Our starting design is an antibody Fv that sits against a helix of a 4Fe-4S ferredoxin-type domain-containing protein, with its long CDR-H3 loop reaching along a neighbouring strand. Every structure and effect here is predicted, and none rests on binding measurements.

The target: MPEETELTYPRVEVDFDLCKGCGLCIVTCPVKCLEISPELNKKSYHPARYKGTGCTGCGLCFYTCPEPGAITVFPKDYKPEE

The starting design: VH: QVQLQESGPGLVKPSETLSLTCTVSGGFDEKNPYAWGWIRQPPGKGLEWIGSIFSVGLTNYNPSLKSRVTISVDTSKNQFSLKMNSMTAADTAVYYCARIEFSLFTSDPRYVSFQVDYWGQGTLVTVSS VL: QSALTQPPSVSGAPGQRVAISCTGSSANSKYKSAFHWYQQLPRTAPKLLIYGNNKRPSGVPDRFSGSQSGTSASLVITGLQPEDEADYFCQSFESKNSYPVFGTGTKVTVL

Folding the sequences together gives this model.
């Protein structure tokens, strides 16, 4: 099994338990890189999830999401401060 | 280079609907995350955001104007438009169309920028009884 | 309507430094919003002067600088010149409701 040692950017992450499955991020995404998860979270919602590829880092999903902290977008040239 | 040009009537009667169009030179950039918006300025006064629309259809309206405002895009004509119902004398202003850039900071993606990078020349709309 | 607070006017002699404050509302728990500044010369449309708190678009002289602290921002003009006489507006993004807001505007007078 090949070792995955590095995340690729841009990418989007959705917090499984904070997301309430409203679907706004899915319809907003210009490249359709998000989908509804078939699994229920602790609050009995089907949260959104990243398909694993295609994100451009545009941030529209983060902008439209009503739940604080549920979506994180890592843009193309993401460099953590330090 | 992007140029924005407003067009529409300069005089509107009270209670009627304002309809303005903005033509985008060179067409819409398929690149997201640009939004296309309208801003107004009553004579001698400050700037007031009316609203905007992203190419994907996501809209953002000034809450105090939202019930009267519709912004739409016609990509085939390289245009976006403003309709504002129930005009009154208080709506007399210079109306600007705008391109807005939305971006995330590369060092902290919870830090956002939402700035107008291009303005039209503005068109005066007078509401006269 | 929420607006960012700016002083109505500031003035300075040529060569002097002026600063314009911009005071916003509470910070949003979802995201942090950058401040932007626009210069409006008499009888013209506004133009982007500073974006992302402190970045200058191409063509803007380095005597214009911006900074941000918490819910406040500042525009500084050093080496004040007669052509800097204009109205200056800050703008931020009212992040709780995802809505942009402009400052009340500051007239800069060059003495």
């Amino acid at each position: 099994m090949p070792e995955e040692t590095e995340l690729t950017y841009p990418r989007v992450e959705v917090d499984f338990d904070l997301c309430k499955g409203c679907g706004l991020c899915i319809v907003t995404c210009p490249v359709k890189c998000l989908e509804i998860s078939p699994e229920l979270n602790k609050k009995s919602y089907h949260p959104a999830r990243y398909k694993g590829t295609g994100c451009t880092g545009c941030g529209l999903c983060f902008y439209t999401c009503p739940e604080p902290g549920a979506i994180t977008v890592f843009p193309k040239d993401y460099k953590p401060e330090e | 280079q992007v140029q924005l040009q407003e067009s529409g009537p300069g005089l509107v009667k009270p209670s009627e609907t304002l309809s303005l169009t903005c033509t985008v030179s060179g067409g819409f950039d398929e690149k997201n995350p640009y939004a296309w918006g309208w801003i107004r300025q009553p004579p001698g006064k400050g700037l007031e955001w009316i609203g905007s629309i992203f190419s994907v259809g996501l809209t953002n309206y000034n809450p105090s104007l939202k019930s009267r405002v519709t912004i739409s895009v016609d990509t085939s004509k390289n245009q976006f438009s403003l309709k504002m119902n129930s005009m009154t004398a208080a709506d007399t202003a210079v109306y600007y169309c705008a391109r807005i850039e939305f971006s995330l900071f590369t060092s902290d993606p919870r830090y956002v920028s939402f700035q107008v990078d291009y303005w039209g020349q503005g068109t005066l709309v007078t509401v006269s009884s | 309507q929420s607006a960012l607070t700016q002083p109505p006017s500031v003035s300075g002699a040529p060569g002097q430094r002026v600063a314009i404050s911009c005071t916003g509302s509470s910070a949003n728990s979802k995201y942090k919003s950058a401040f932007h500044w626009y210069q409006q010369l008499p009888r013209t449309a506004p133009k982007l002067l500073i974006y992302g708190n402190n970045k200058r678009p191409s063509g803007v002289p380095d005597r214009f600088s911006g900074s941000q602290s918490g819910t406040s921002a500042s525009l500084v003009i050093t080496g004040l010149q007669p052509e800097d006489e204009a109205d200056y507006f800050c703008q931020s993004f009212e992040s709780k409701n995802s809505y942009p807001v402009f400052g009340t505007g500051t007239k800069v007078t060059v003495l």

H: and L: mark the binder's heavy and light chains, numbered sequentially, and unprefixed residues are the target's. On the helix, Tyr63 is surrounded by H:Phe54, H:Leu58, H:Phe102 and L:Phe93, while Phe62 meets H:Leu104, H:Val112 and L:Tyr31. Farther out, H:Thr106 makes a backbone-to-backbone hydrogen bond with Lys79. Each step modifies the best design so far, which we call the parent sequence.

We begin with H:Ala35Leu + H:Asn60Lys + H:Phe102Ile, which our model suggests greatly hinders recognition of the target. In the parent, H:Ala35 has no steady contact, H:Asn60 hydrogen-bonds to Tyr63, and H:Phe102 rests against Gly59 and Tyr63. The variant cannot be placed reliably, so we cannot assign the blame.

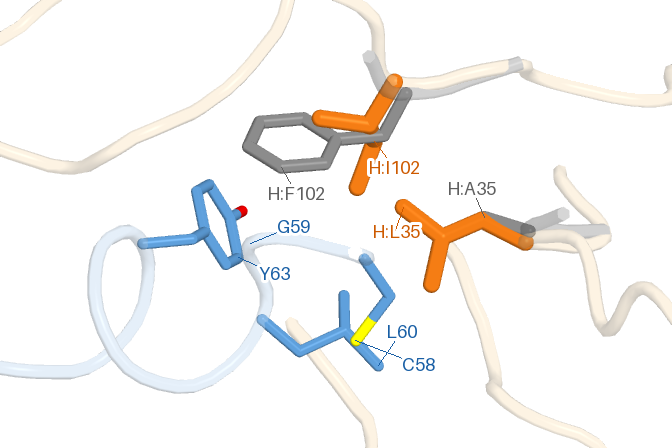
H:Phe102Ile + H:Ala35Leu overlaid on the parent's pose near Gly59 and Tyr63, with old side chains gray, new ones orange and target residues blue. Dashes in these pictures mark polar contacts in a single prediction; the text goes by what most predictions agree on, which may be fewer bonds.

For this binder, L:Phe93Arg is predicted to hinder binding severely. A ring lying against Tyr63 gives way to a flexible, charged side chain. Lost aromatic packing may be the cause, but there is no dependable structure to check.

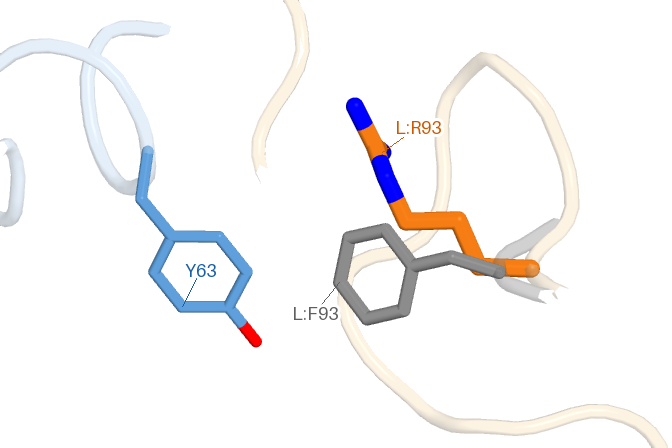
L:Phe93Arg overlaid on the parent's pose beside Tyr63.

The binder with H:Phe54Ser + H:Asn60Lys + H:Leu104Phe is expected to outbind the parent sequence, and replaces it. H:Phe104 keeps leucine's contacts with Gly59, Phe62 and Val73 and also reaches Pro75, plausibly covering this nonpolar patch better. H:Lys60 lies along Tyr63 and bonds to its backbone. H:Ser54 gives up the ring's packing against Leu60 and Tyr63, while nearby H:Ser52 gains a hydrogen bond to Tyr63. No single substitution can claim the credit.

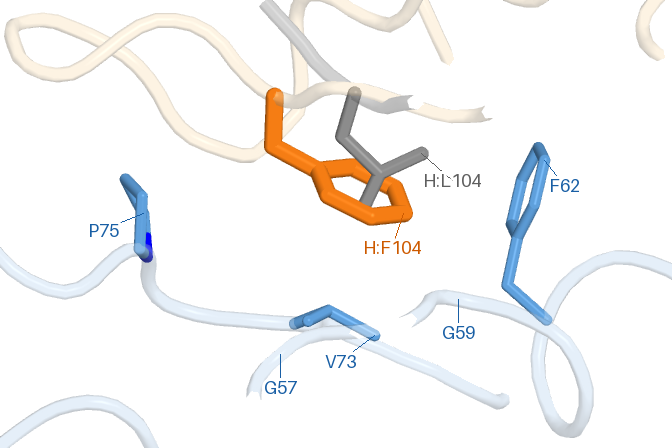
H:Leu104Phe with Gly59, Phe62, Val73 and Pro75.

Against the target, the L:Tyr31Leu form is predicted to perform far worse than this new parent. The tyrosine touches Phe62, Pro68, Gly69 and Ile71 and hydrogen-bonds to the backbone of the last two. Leucine retains only packing with Phe62 and Gly69, suggesting that tyrosine's reach and hydroxyl matter.

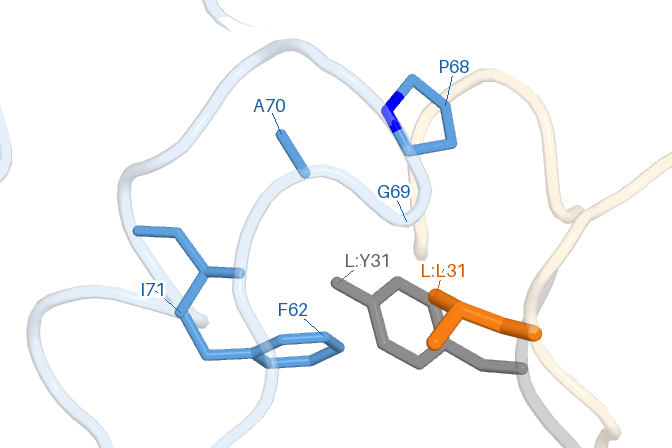
L:Tyr31Leu with Phe62, Pro68, Gly69 and Ile71.

Our model suggests that H:Phe114Met enhances recognition, so we carry it forward. The phenylalanine touches Tyr63, whereas methionine meets Phe62, and H:Ala35 now reaches Tyr63. A flexible hydrophobic chain may fit these neighbouring rings more easily.

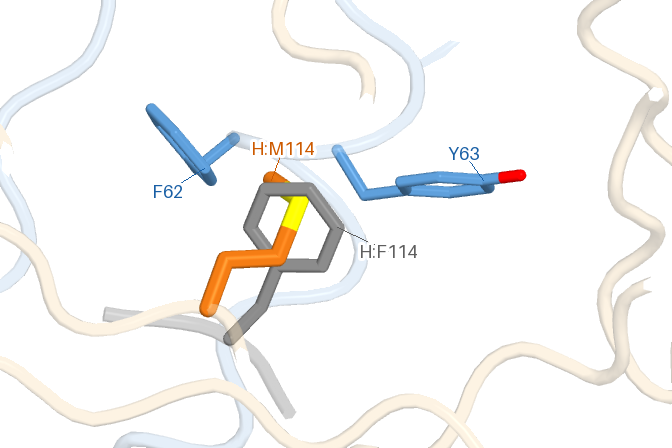
H:Phe114Met beside Phe62 and Tyr63.

In the next step, H:Ser55Tyr + L:Lys30Thr helps predicted binding, and both join the parent sequence. Where serine has no steady contact, H:Tyr55 lies against Pro30 and Leu60. L:Thr30 keeps lysine's contact with Gly69 but loses Pro68. The added nonpolar contact is a tempting explanation, though neither substitution is tested alone.

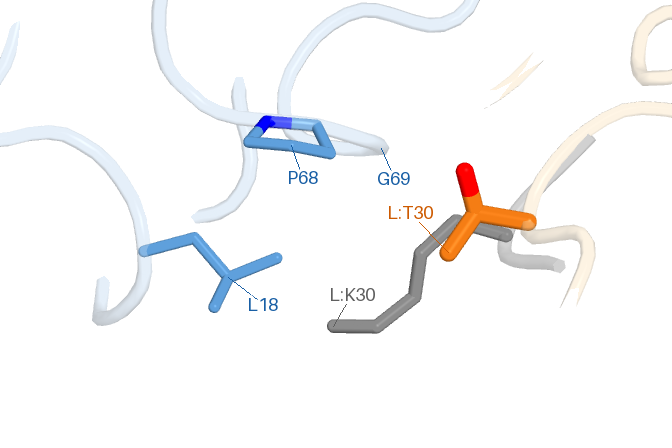
L:Lys30Thr near Leu18, Pro68 and Gly69.

The binder with H:Pro109Met is computed to underperform the parent by a wide margin. Proline nestles against Thr72, Phe74 and Tyr78; methionine finds no stable contact, and the binder shifts. Proline's rigid ring may help set the shape of CDR-H3.

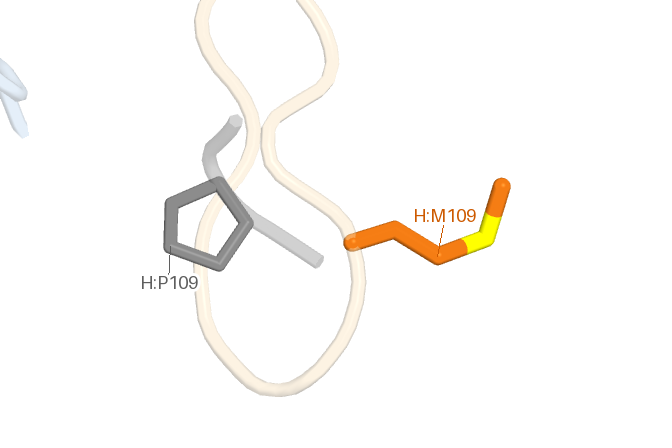
H:Pro109Met with the parent overlaid on the new pose and no target residue close enough to draw.

The H:Thr106Pro + H:Pro109Thr + L:Ser98Phe form performs worse than the parent in our predictions. H:Pro106 keeps the Lys79 bond but trades Pro75 for Tyr78, H:Thr109 keeps proline's partners, and L:Phe98 adds Pro68 to its Phe62 contact. Elsewhere, H:Arg110 loses its bond to Gly69 and H:Phe102 leaves Phe62, perhaps because the loop settles differently.

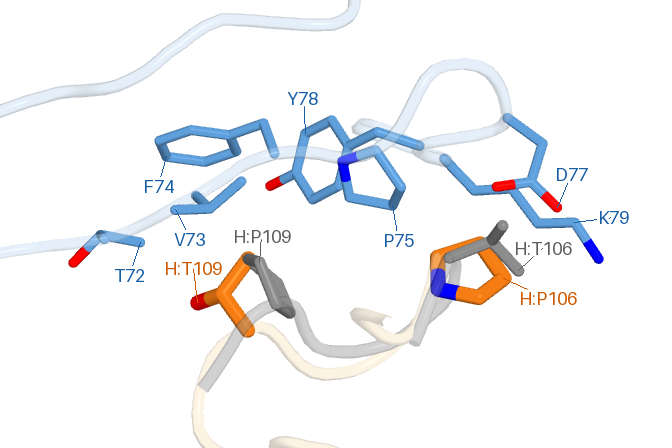
H:Pro109Thr + H:Thr106Pro near Thr72, Phe74, Asp77, Tyr78 and Lys79.

Our model suggests that H:Thr106Val + L:Phe93Ile hinders recognition. Valine preserves threonine's contacts, but L:Ile93 loses the ring's contact with Phe62, and L:Ser98 lets go of it too. Thinner packing around Phe62 seems the likelier cause, though the pair is not separated.

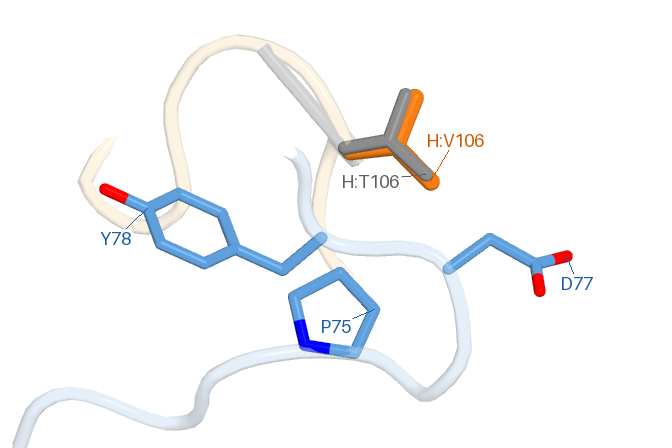
H:Thr106Val with Pro75, Asp77 and Tyr78.

For this binder, H:Lys60His + H:Arg110Ile is expected to hinder binding greatly. In the parent, H:Lys60 hydrogen-bonds to the backbone of Tyr63, and H:Arg110 to Thr72 and the backbone of Gly69. Histidine is shorter and isoleucine's side chain cannot hydrogen-bond, so those links may fail, but the variant's placement is too uncertain to tell.

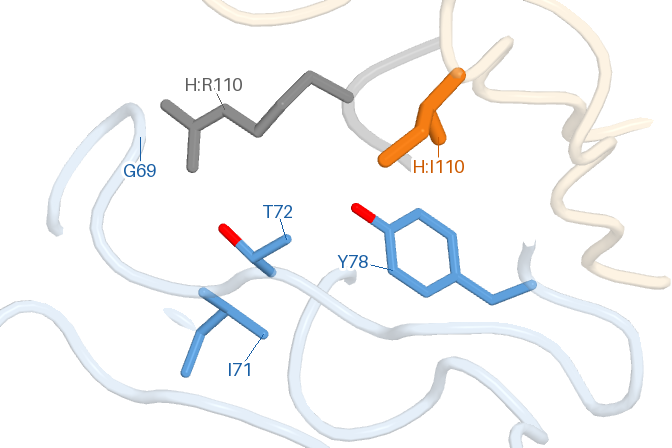
H:Arg110Ile overlaid on the parent's pose near Gly69 and Thr72.

The binder with H:Pro33Tyr + H:Ser107His + L:Lys96Met roughly matches the parent in predicted binding and is not kept. H:Tyr33 retains Cys58 and exchanges Leu60 for Pro30 and Thr56. H:His107 meets Lys79 and L:Met96 meets Pro68, where their predecessors only graze the target. Extra contacts need not bring a gain.

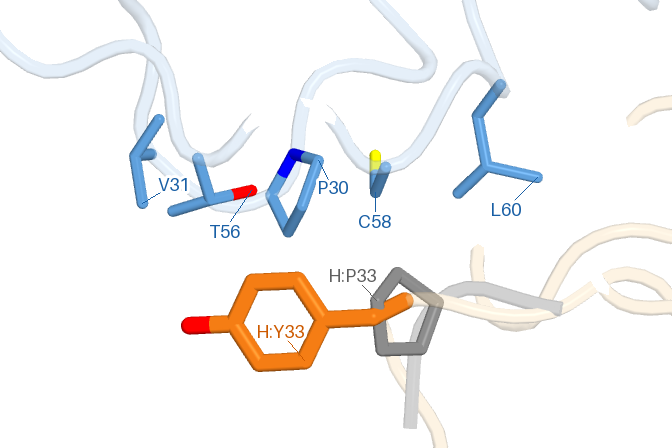
H:Pro33Tyr with Pro30, Thr56, Cys58 and Leu60.

Against the target, the H:Pro109Leu form is modelled as far worse than the parent. Leucine still touches Thr72, Phe74 and Tyr78, but the hydrogen bonds from H:Thr106 to Lys79 and H:Arg110 to Thr72 disappear. Proline seems to position its neighbours as well as making contact itself.

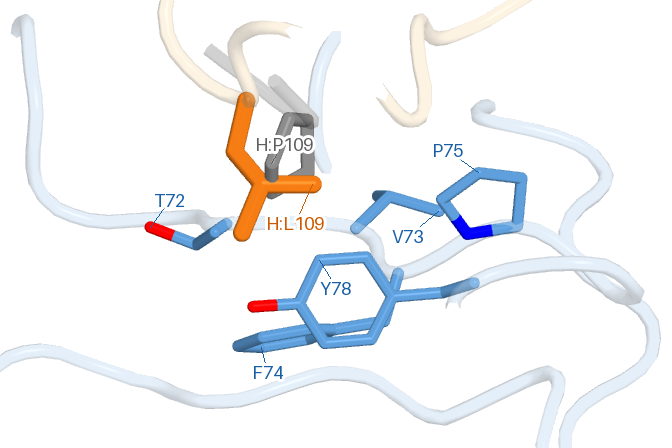
H:Pro109Leu with Thr72, Phe74 and Tyr78.

Our model suggests that H:Ile100Trp + H:Thr106Trp + L:Thr30Leu strongly hinders recognition. Neither residue at H:100 steadily touches the target. H:Trp106 keeps the backbone bond while trading packing with Pro75 for Lys79, and L:Leu30 adds Pro68. L:Ser98 loses Phe62, but these modest changes do not explain so large a drop.

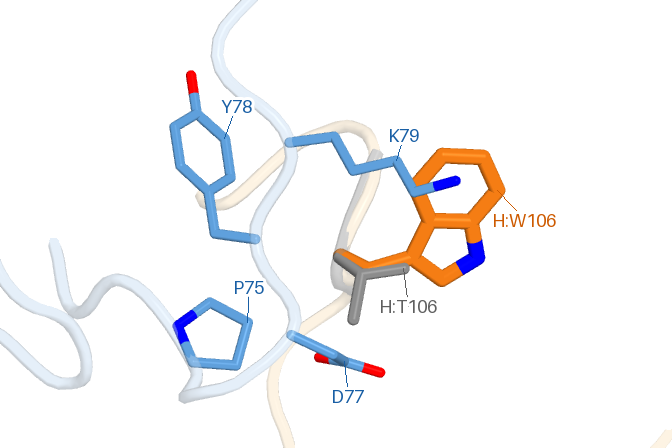
H:Thr106Trp with Pro75, Asp77, Tyr78 and Lys79.

For this binder, H:Glu30Thr + H:Val112Ile hinders predicted binding. Before and after, H:30 only brushes Pro30 and H:112 rests against Phe62, so the contacts offer no clear reason.

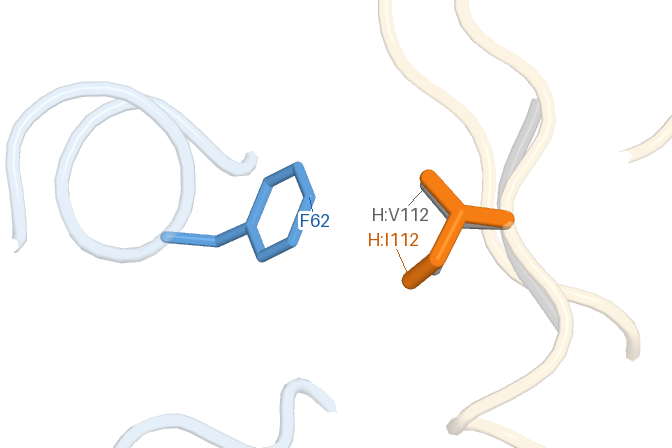
H:Val112Ile beside Phe62.

The binder with H:Tyr55Met + H:Phe104Arg is expected to fall far short of the parent. Both positions lose their steady contacts, H:55 with Pro30 and Leu60 and H:104 with the patch around Phe62 and Val73, and the Lys79 bond also goes. A charge probably suits that nonpolar patch poorly, though either substitution could contribute.

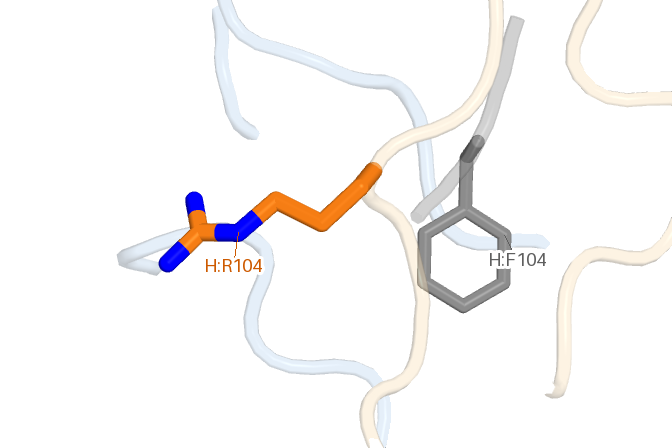
H:Phe104Arg with the parent overlaid on the new pose and no target residue close enough to draw.

The H:Tyr34Met + H:Pro109Leu form is predicted to perform far worse than the parent. H:34 only skims Leu60 either way. Leucine again keeps proline's partners while H:Thr106 loses Pro75 and its Lys79 bond, consistent with proline shaping the loop.

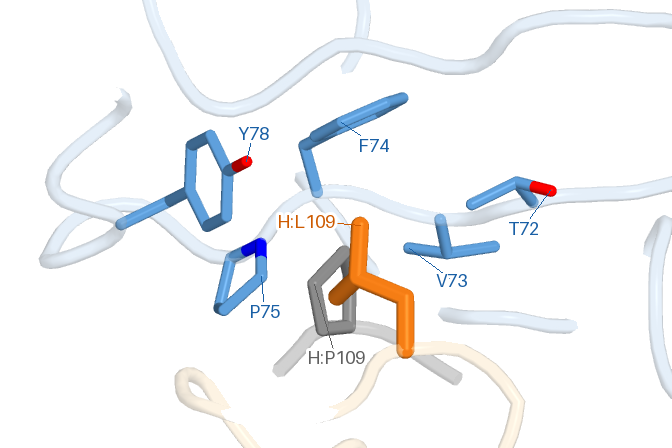
H:Pro109Leu with Thr72, Phe74, Pro75 and Tyr78.

The best design overall therefore carries H:Phe54Ser + H:Ser55Tyr + H:Asn60Lys + H:Leu104Phe + H:Phe114Met + L:Lys30Thr. Its interface is modelled with confidence, and its predicted binding is far better than the starting design's.

Its sequence: VH: QVQLQESGPGLVKPSETLSLTCTVSGGFDEKNPYAWGWIRQPPGKGLEWIGSISYVGLTKYNPSLKSRVTISVDTSKNQFSLKMNSMTAADTAVYYCARIEFSFFTSDPRYVSMQVDYWGQGTLVTVSS VL: QSALTQPPSVSGAPGQRVAISCTGSSANSTYKSAFHWYQQLPRTAPKLLIYGNNKRPSGVPDRFSGSQSGTSASLVITGLQPEDEADYFCQSFESKNSYPVFGTGTKVTVL

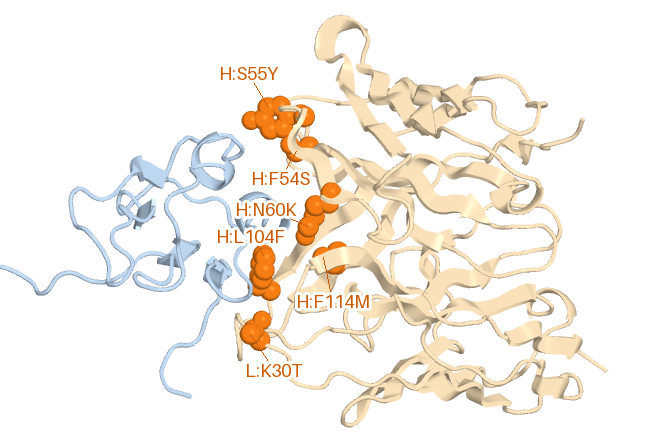
The final complex, with the target pale blue, the binder pale orange and side chains that differ from the start as orange spheres.

So what does this target want? The predictions favor a hydrophobic cradle for Phe62 and Tyr63, with rings at H:102, H:104 and L:93, valine at H:112 and flexible methionine at H:114. They favor tyrosine at L:31, which both packs and bonds to the target's backbone. On the evidence of combined substitutions, they also favor a small serine at H:54, tyrosine at H:55 over Pro30 and Leu60, and long hydrogen-bond donors at H:60 and H:110.

Along the strand, they favor proline at H:109, with the backbone bond from H:106 to Lys79 intact. They argue against replacing that proline, putting arginine in place of the rings at L:93 or H:104, or adding bulk merely to gain contacts.